Side-chain changes in a nanobody designed against RimI

The target is the ribosomal protein S18 acetylase RimI from Paenibacillaceae.

Target sequence: MSYSIRKAKEDDIPVLSLLMQELSGMPISHIDMMNRLELAEKSSTDTIFVYEEEGDIKATLIFRIRENFREVSRYGEICIVVVHSSAKRQGIGKRLMSFAEQRATDLGCIGTYLISGFGRKDEAHSFYLDLGYEITGYRFVKKL

Starting nanobody, numbered sequentially along the chain: EVQLVESGGGLVQAGGSLRLSCVASGIIIGNRTLAWYRQPPGNERDWVATIYFDLTSDADSVKGRFTVSRDNAKNTLYLQMNSLEPEDTATYYCWDYASKIWGQGTLVTVSS

Here is the predicted structure of the unmutated complex.
Amino acid sequence: MSYSIRKAKEDDIPVLSLLMQELSGMPISHIDMMNRLELAEKSSTDTIFVYEEEGDIKATLIFRIRENFREVSRYGEICIVVVHSSAKRQGIGKRLMSFAEQRATDLGCIGTYLISGFGRKDEAHSFYLDLGYEITGYRFVKKL
Amino acid sequence: EVQLVESGGGLVQAGGSLRLSCVASGIIIGNRTLAWYRQPPGNERDWVATIYFDLTSDADSVKGRFTVSRDNAKNTLYLQMNSLEPEDTATYYCWDYASKIWGQGTLVTVSS
Repeated sequence: MSYSIRKAKEDDIPVLSLLMQELSGMPISHIDMMNRLELAEKSSTDTIFVYEEEGDIKATLIFRIRENFREVSRYGEICIVVVHSSAKRQGIGKRLMSFAEQRATDLGCIGTYLISGFGRKDEAHSFYLDLGYEITGYRFVKKL
Repeated sequence: EVQLVESGGGLVQAGGSLRLSCVASGIIIGNRTLAWYRQPPGNERDWVATIYFDLTSDADSVKGRFTVSRDNAKNTLYLQMNSLEPEDTATYYCWDYASKIWGQGTLVTVSS
């Protein structure tokens, strides 16, 4: 099956908005999603990628370069990975993770990491553990 | 080869309704990402609405008034336009995301 992973473009905005809504359960406007794409296009650290099969988008991944200030090192953060529900269980998620890991390697990163919430513990956590990720800490959040 | 043919445009009074059709050939539209765009006179082409699998999204300017849908048996994409305003005057285009093919457009004129 022919697929490609490429940087997101303006024409992708309506689909990206729907994929983000599927992930978060909350709508994001066309204007807000366009602003996010514009921020990523200007960024030296953040890139929005799309996964296409046969010309249509099935998934998206957002990649961020993270410099470590404690040690001289760099990690790739996988900020978002979402596969449309009708395209799940076709290996797309694994392909996206492999792409992100290769990109991290090419950019001189010593590894990749991500944050996965407790609410998706069973399926999402098993997926990342099977890919070789380890749980190494907690994220503390305070709303202001 | 992919072809998209729009129809259903015309002159309508403010507050009125129209349904636009986009008949596709050379593709089966059922699972494809399809969209409506419009180009007001003297302006650039603006996104109106998209259908992606069973999900739809629409521009804030038309939210609650326009509905995109498709009929797979007729291989047709629709745009139901209600509560039309003069600012909705434009040429409306159907677009297939995968092939990047546009239709030729159908003119909607909303008069006060």

All structures and outcomes here are computed predictions, and none has been confirmed by experiment.

1. Modelling of Y52T against the target places it far below the running best, which is the starting design. The binder's Tyr52, in CDR2, lies against target residues Val15, Leu18, Leu19 and His84 and forms a hydrogen bond to the backbone of target Ile57. With threonine, no reliable binding arrangement is predicted. Threonine keeps a hydroxyl group, but is probably too short to cover the nonpolar patch and reach the backbone as well. Tyr52 stays.

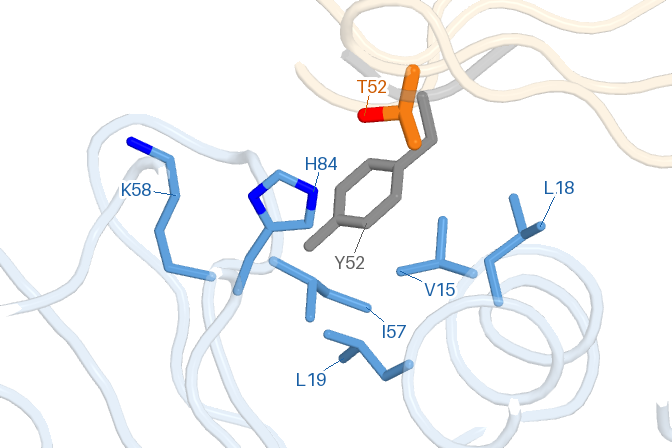
Y52T laid onto the earlier design's pose, with the old side chain in gray, the new one in orange, and target residues including Val15, Leu18, Leu19 and His84 in blue. Dashes in these pictures mark polar contacts in a single prediction; a bond that most other predictions lack is treated as absent in the text.

2. The F53Y mutant is predicted to underperform the running best by a wide margin. Phe53, also in CDR2, rests against the target's Lys58, His84 and Ser86, whereas the tyrosine mutant cannot be placed on the target with confidence. The change adds only a hydroxyl to the ring, and the contacts do not explain so large a loss in this design. Phenylalanine is retained.

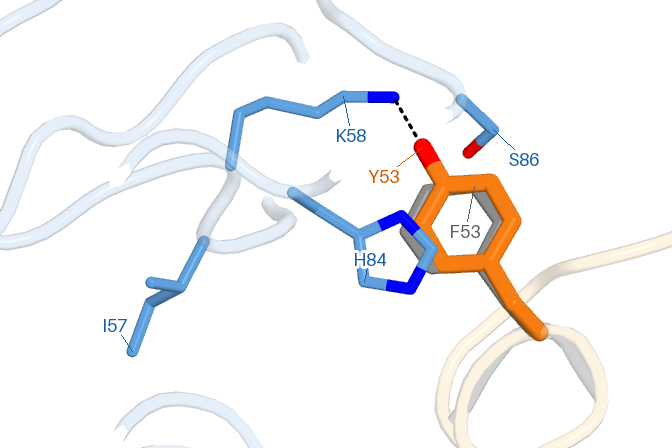
F53Y beside target residues Ile57, Lys58, His84 and Ser86.

3. For T33K, the predicted standing is far below that of the running best. Thr33, in CDR1, hydrogen-bonds to target Asp56 through both its backbone and its side chain. Lysine could in principle pair with that aspartate, yet no dependable complex emerges. The site may suit the compact, branched shape of threonine, so a nearby opposite charge is not enough to favor a long side chain. The change is dropped.

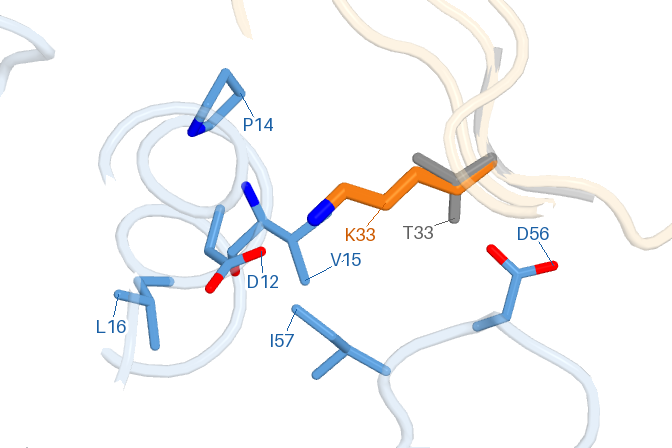
T33K laid onto the earlier design's pose, with target residues including Pro14, Val15 and Asp56.

4. With T50P, the nanobody likely ranks far below the running best. Thr50, in CDR2, sits against target Pro14, and the mutant has no well-defined position on the target. Proline lacks a backbone amide hydrogen and restricts the chain's geometry, so it may distort the strand leading to the binder's Tyr52 and Phe53. Thr50 is kept.

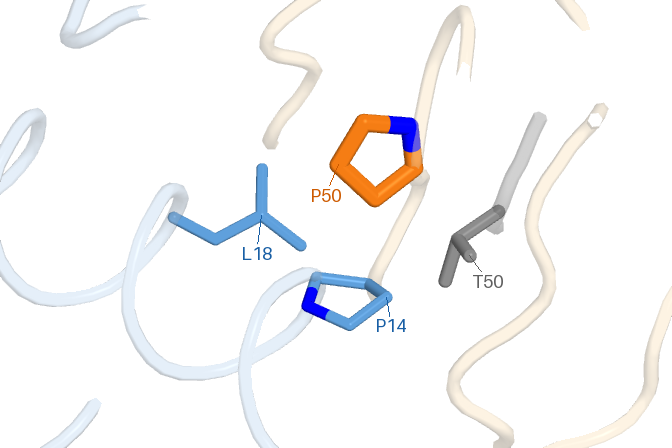
T50P with target residues Pro14 and Leu18.

5. Modelling of A98K places it far below the running best. Ala98, in CDR3, contacts target Gly55, but with lysine the binding mode becomes uncertain. Because glycine has no side chain, the alanine lies directly against the target's backbone, where there may be little room for a long, charged residue. Alanine remains.

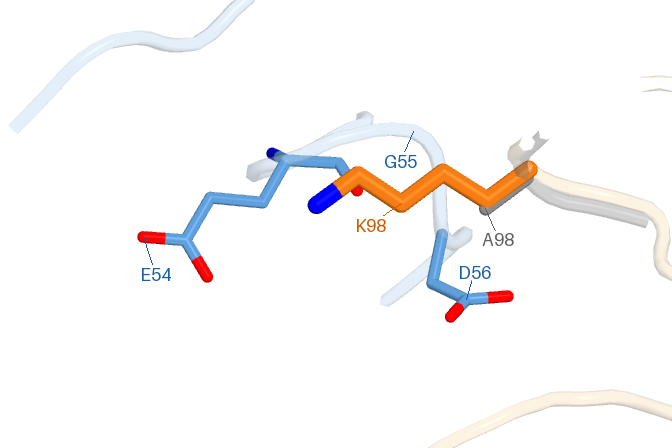
A98K laid onto the earlier design's pose, near target residues Glu54, Gly55 and Asp56.

6. The Y52K mutant is computed to fall far short of the running best. The contacts of Tyr52 with the target's Val15, Leu18, Leu19, Ile57 and His84 give way to a complex too uncertain to interpret. Lysine has the length that threonine lacks, but it has no flat ring and brings a charge to a largely nonpolar patch. Reach alone appears insufficient, and tyrosine stays.

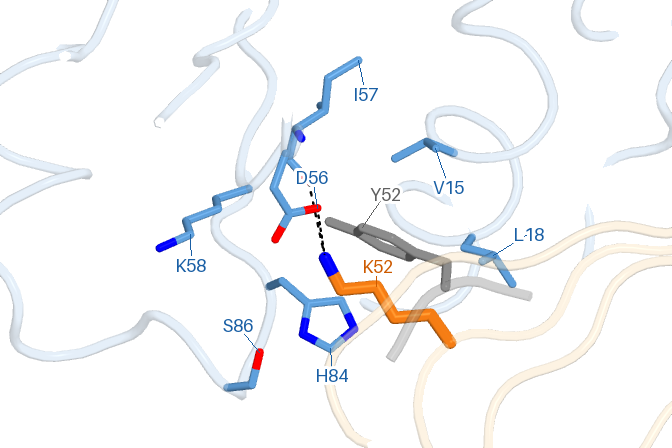
Y52K among target residues including Val15, Leu18, Ile57 and His84.

7. For S57R, the expected result is a large loss against the running best. The binder's Ser57, in CDR2, touches target Leu18, and the arginine mutant yields no trustworthy arrangement. A bulky, charged group is plausibly hard to accommodate beside this leucine, which also contacts the binder's Tyr52 and Leu55. The change is not adopted.

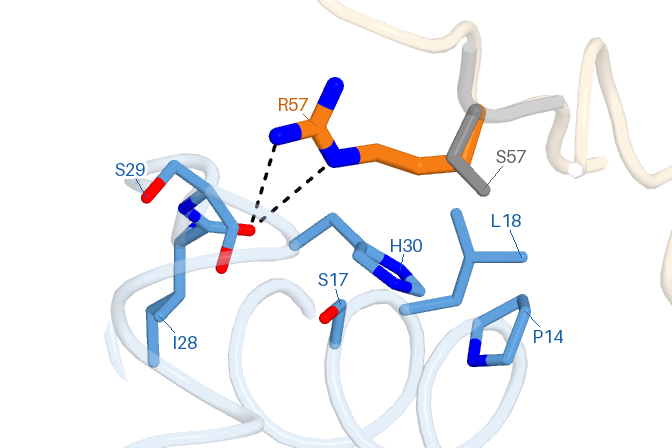
S57R with target residues including Pro14, Leu18 and His30.

8. With Y97T, the binder is predicted to rank far below the running best. Tyr97, in CDR3, hydrogen-bonds to the target's Arg6, Asp12 and Glu52, and lies against its Asp11, Asp12, Gly55, Asp56 and Ile57. The mutant cannot be positioned reliably. Threonine is probably too short to reach the polar groups of this mostly acidic site. The starting design remains the running best.

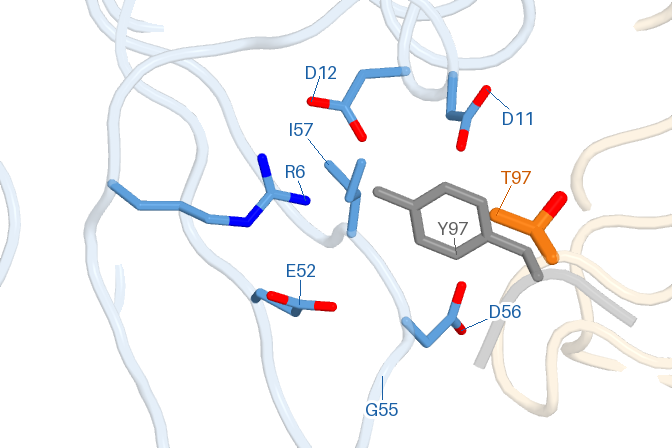
Y97T with target residues including Arg6, Asp11, Asp12 and Glu52.

9. Modelling of Y97K against the target places it above the running best. In place of the tyrosine's hydrogen bonds, Lys97 forms salt bridges with target Asp11 and Asp12 and a hydrogen bond to the backbone of Asp11, while still resting against target Asp12 and Ile57. Elsewhere, the binder's Lys100 gains a salt bridge with Asp11, and its Thr33 loses hydrogen bonding to target Asp56. Pairing with the aspartates appears to outweigh both that loss and the closeness of Lys97 to the like charge of target Arg6. Y97K is carried forward.

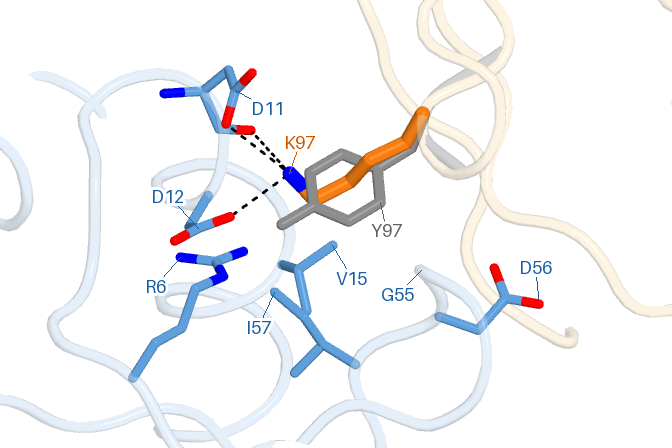
Y97K with target residues including Arg6, Asp11, Asp12 and Ile57.

10. With S57G added, the binder is predicted to outperform the running best. Serine at this CDR2 position lies against target Leu18, while glycine only grazes it, so the contacts do not account for the gain. Removing the side chain may ease crowding or let the backbone settle more favorably, and crowding would also fit the poor result with arginine. The running best now carries Y97K+S57G.

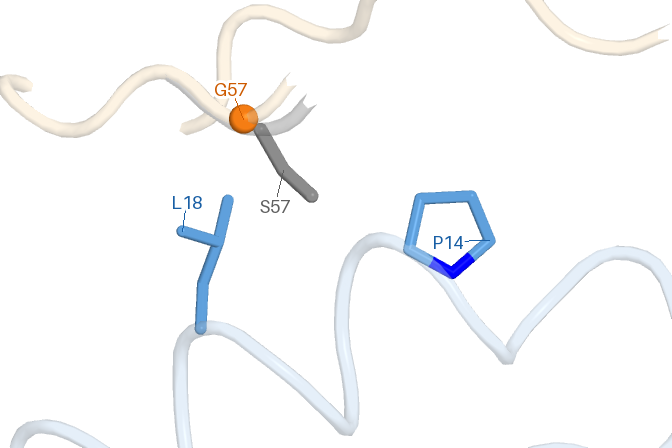
S57G beside target residues Pro14 and Leu18.

11. For F53Y, now made on the Y97K+S57G design, the computed standing roughly matches the running best. Tyr53 keeps the phenylalanine's contacts with target His84 and Ser86 but loses the one with Lys58. The same change is very costly in the starting design, so its effect depends on the rest of the binder, and the improved interface may absorb it more easily. With nothing gained, Phe53 stays.

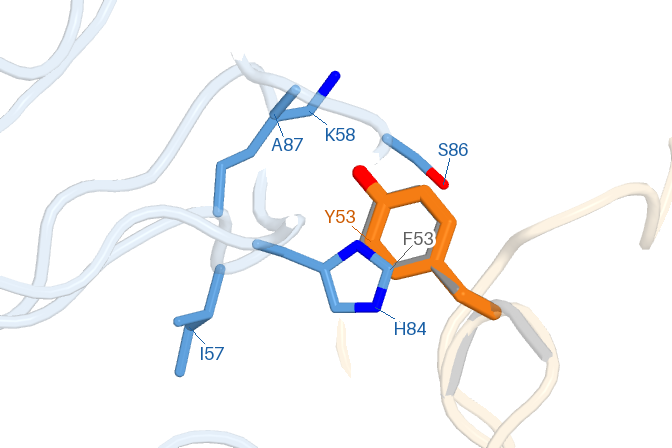
F53Y with target residues including Lys58, His84, Ser86 and Ala87.

12. With T33N, the binder likely ranks far below the running best. In the current design, Thr33 makes only glancing contact with target Val15 and Asp56, yet the asparagine mutant gives no convincing complex. Such light contacts do not explain the loss. Together with T33K, the result suggests that threonine's shape supports the local structure of the binder, even without its hydrogen bonds to the target. Thr33 is retained.

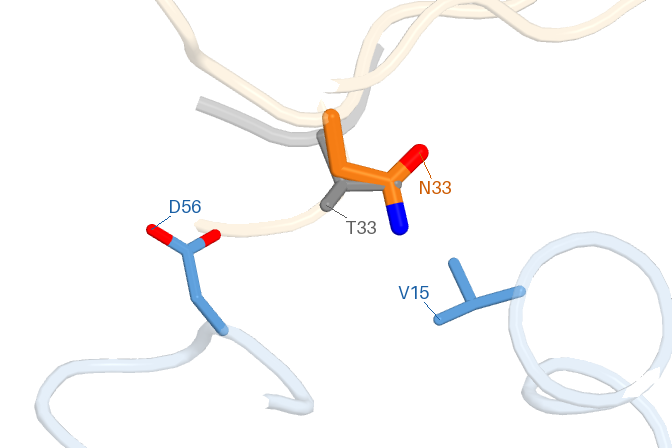
T33N near target residues Val15 and Asp56.

13. Modelling of F53L places it far below the running best. Phe53 spans the target's Lys58, His84 and Ser86, while leucine reaches only His84. A new hydrogen bond from the binder's Asp54 to that histidine does not make up the difference. Since tyrosine is tolerated in this same design, the site seems to call for a broad aromatic face, which leucine cannot supply despite being hydrophobic. The change is discarded.

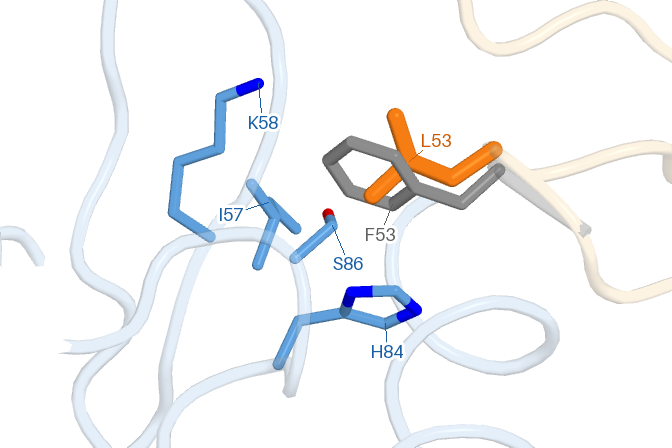
F53L beside target residues Ile57, Lys58, His84 and Ser86.

14. The Y52S mutant is predicted to underperform the running best severely. Ser52 touches target His84 and hydrogen-bonds to it through both backbone and side chain, but the tyrosine's contacts with target Val15, Leu18, Leu19 and Ile57 are gone. Other binder residues change partners too: Thr50 gains target Leu18 and Leu55 gains His84, while Phe53 loses target Lys58, and Lys97 loses both Ile57 and its bond to the backbone of Asp11. As with threonine and lysine here, the likely cause is the missing ring, which seems to hold the wider interface in register. Tyr52 is kept.

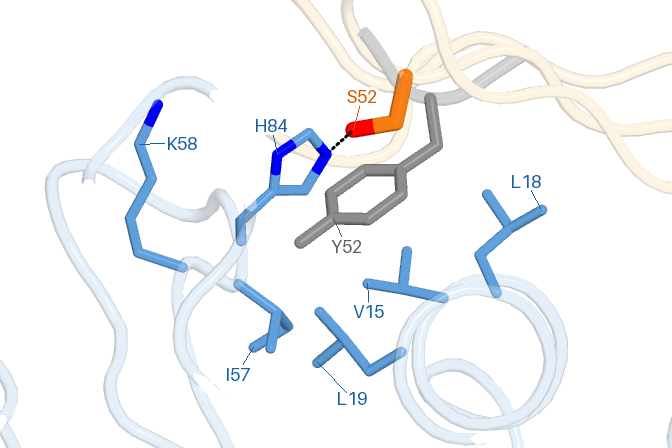
Y52S with target residues including Val15, Leu18, Leu19 and His84.

15. For K97H, the predicted standing is about level with the running best. His97 gives up the lysine's salt bridges to target Asp11 and Asp12, along with the like-charge approach to Arg6. It instead hydrogen-bonds to target Asp12 and the backbone of Gly55, and still rests against Ile57. A polar side chain with enough reach can apparently serve this site through either salt bridges or hydrogen bonds. Lys97 remains in place.

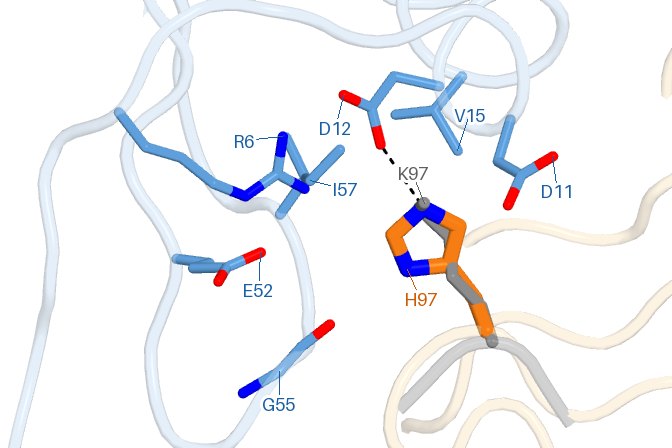
K97H with target residues including Asp11, Asp12, Gly55 and Ile57.

The best design overall is Y97K+S57G. It is predicted to rank far above the starting nanobody, and its interface is modelled with confidence.

Final sequence: EVQLVESGGGLVQAGGSLRLSCVASGIIIGNRTLAWYRQPPGNERDWVATIYFDLTGDADSVKGRFTVSRDNAKNTLYLQMNSLEPEDTATYYCWDKASKIWGQGTLVTVSS

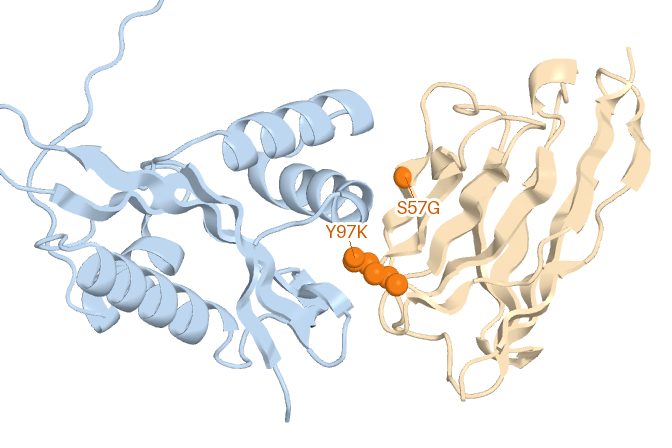
The whole final complex, with the target in pale blue, the binder in pale orange, and the side chains changed by Y97K+S57G as orange spheres.

The predictions favor a binder with an aromatic pair in CDR2. Position 52 prefers tyrosine, which covers the target's Val15, Leu18, Leu19 and His84 and bonds to the backbone of Ile57. Position 53 needs a ring against target His84 and Ser86, with phenylalanine the safer choice because tyrosine is tolerated only in the improved design. In CDR3, position 97 does best with lysine or histidine facing the target's acidic Asp11 and Asp12, and in the final design Lys100 also pairs with Asp11. The binder's Trp47 lies against target Pro14 and His30, its Leu55 against Leu18 and its Trp95 against Asp11, although no mutant tests these positions.

Around this core, the predictions favor small binder residues: threonine at 33 and 50, glycine at 57 and alanine at 98. They disfavor long, charged side chains at 33, 57 and 98, asparagine at 33, proline at 50, a short threonine at 97, and removal of either aromatic ring at 52 or 53.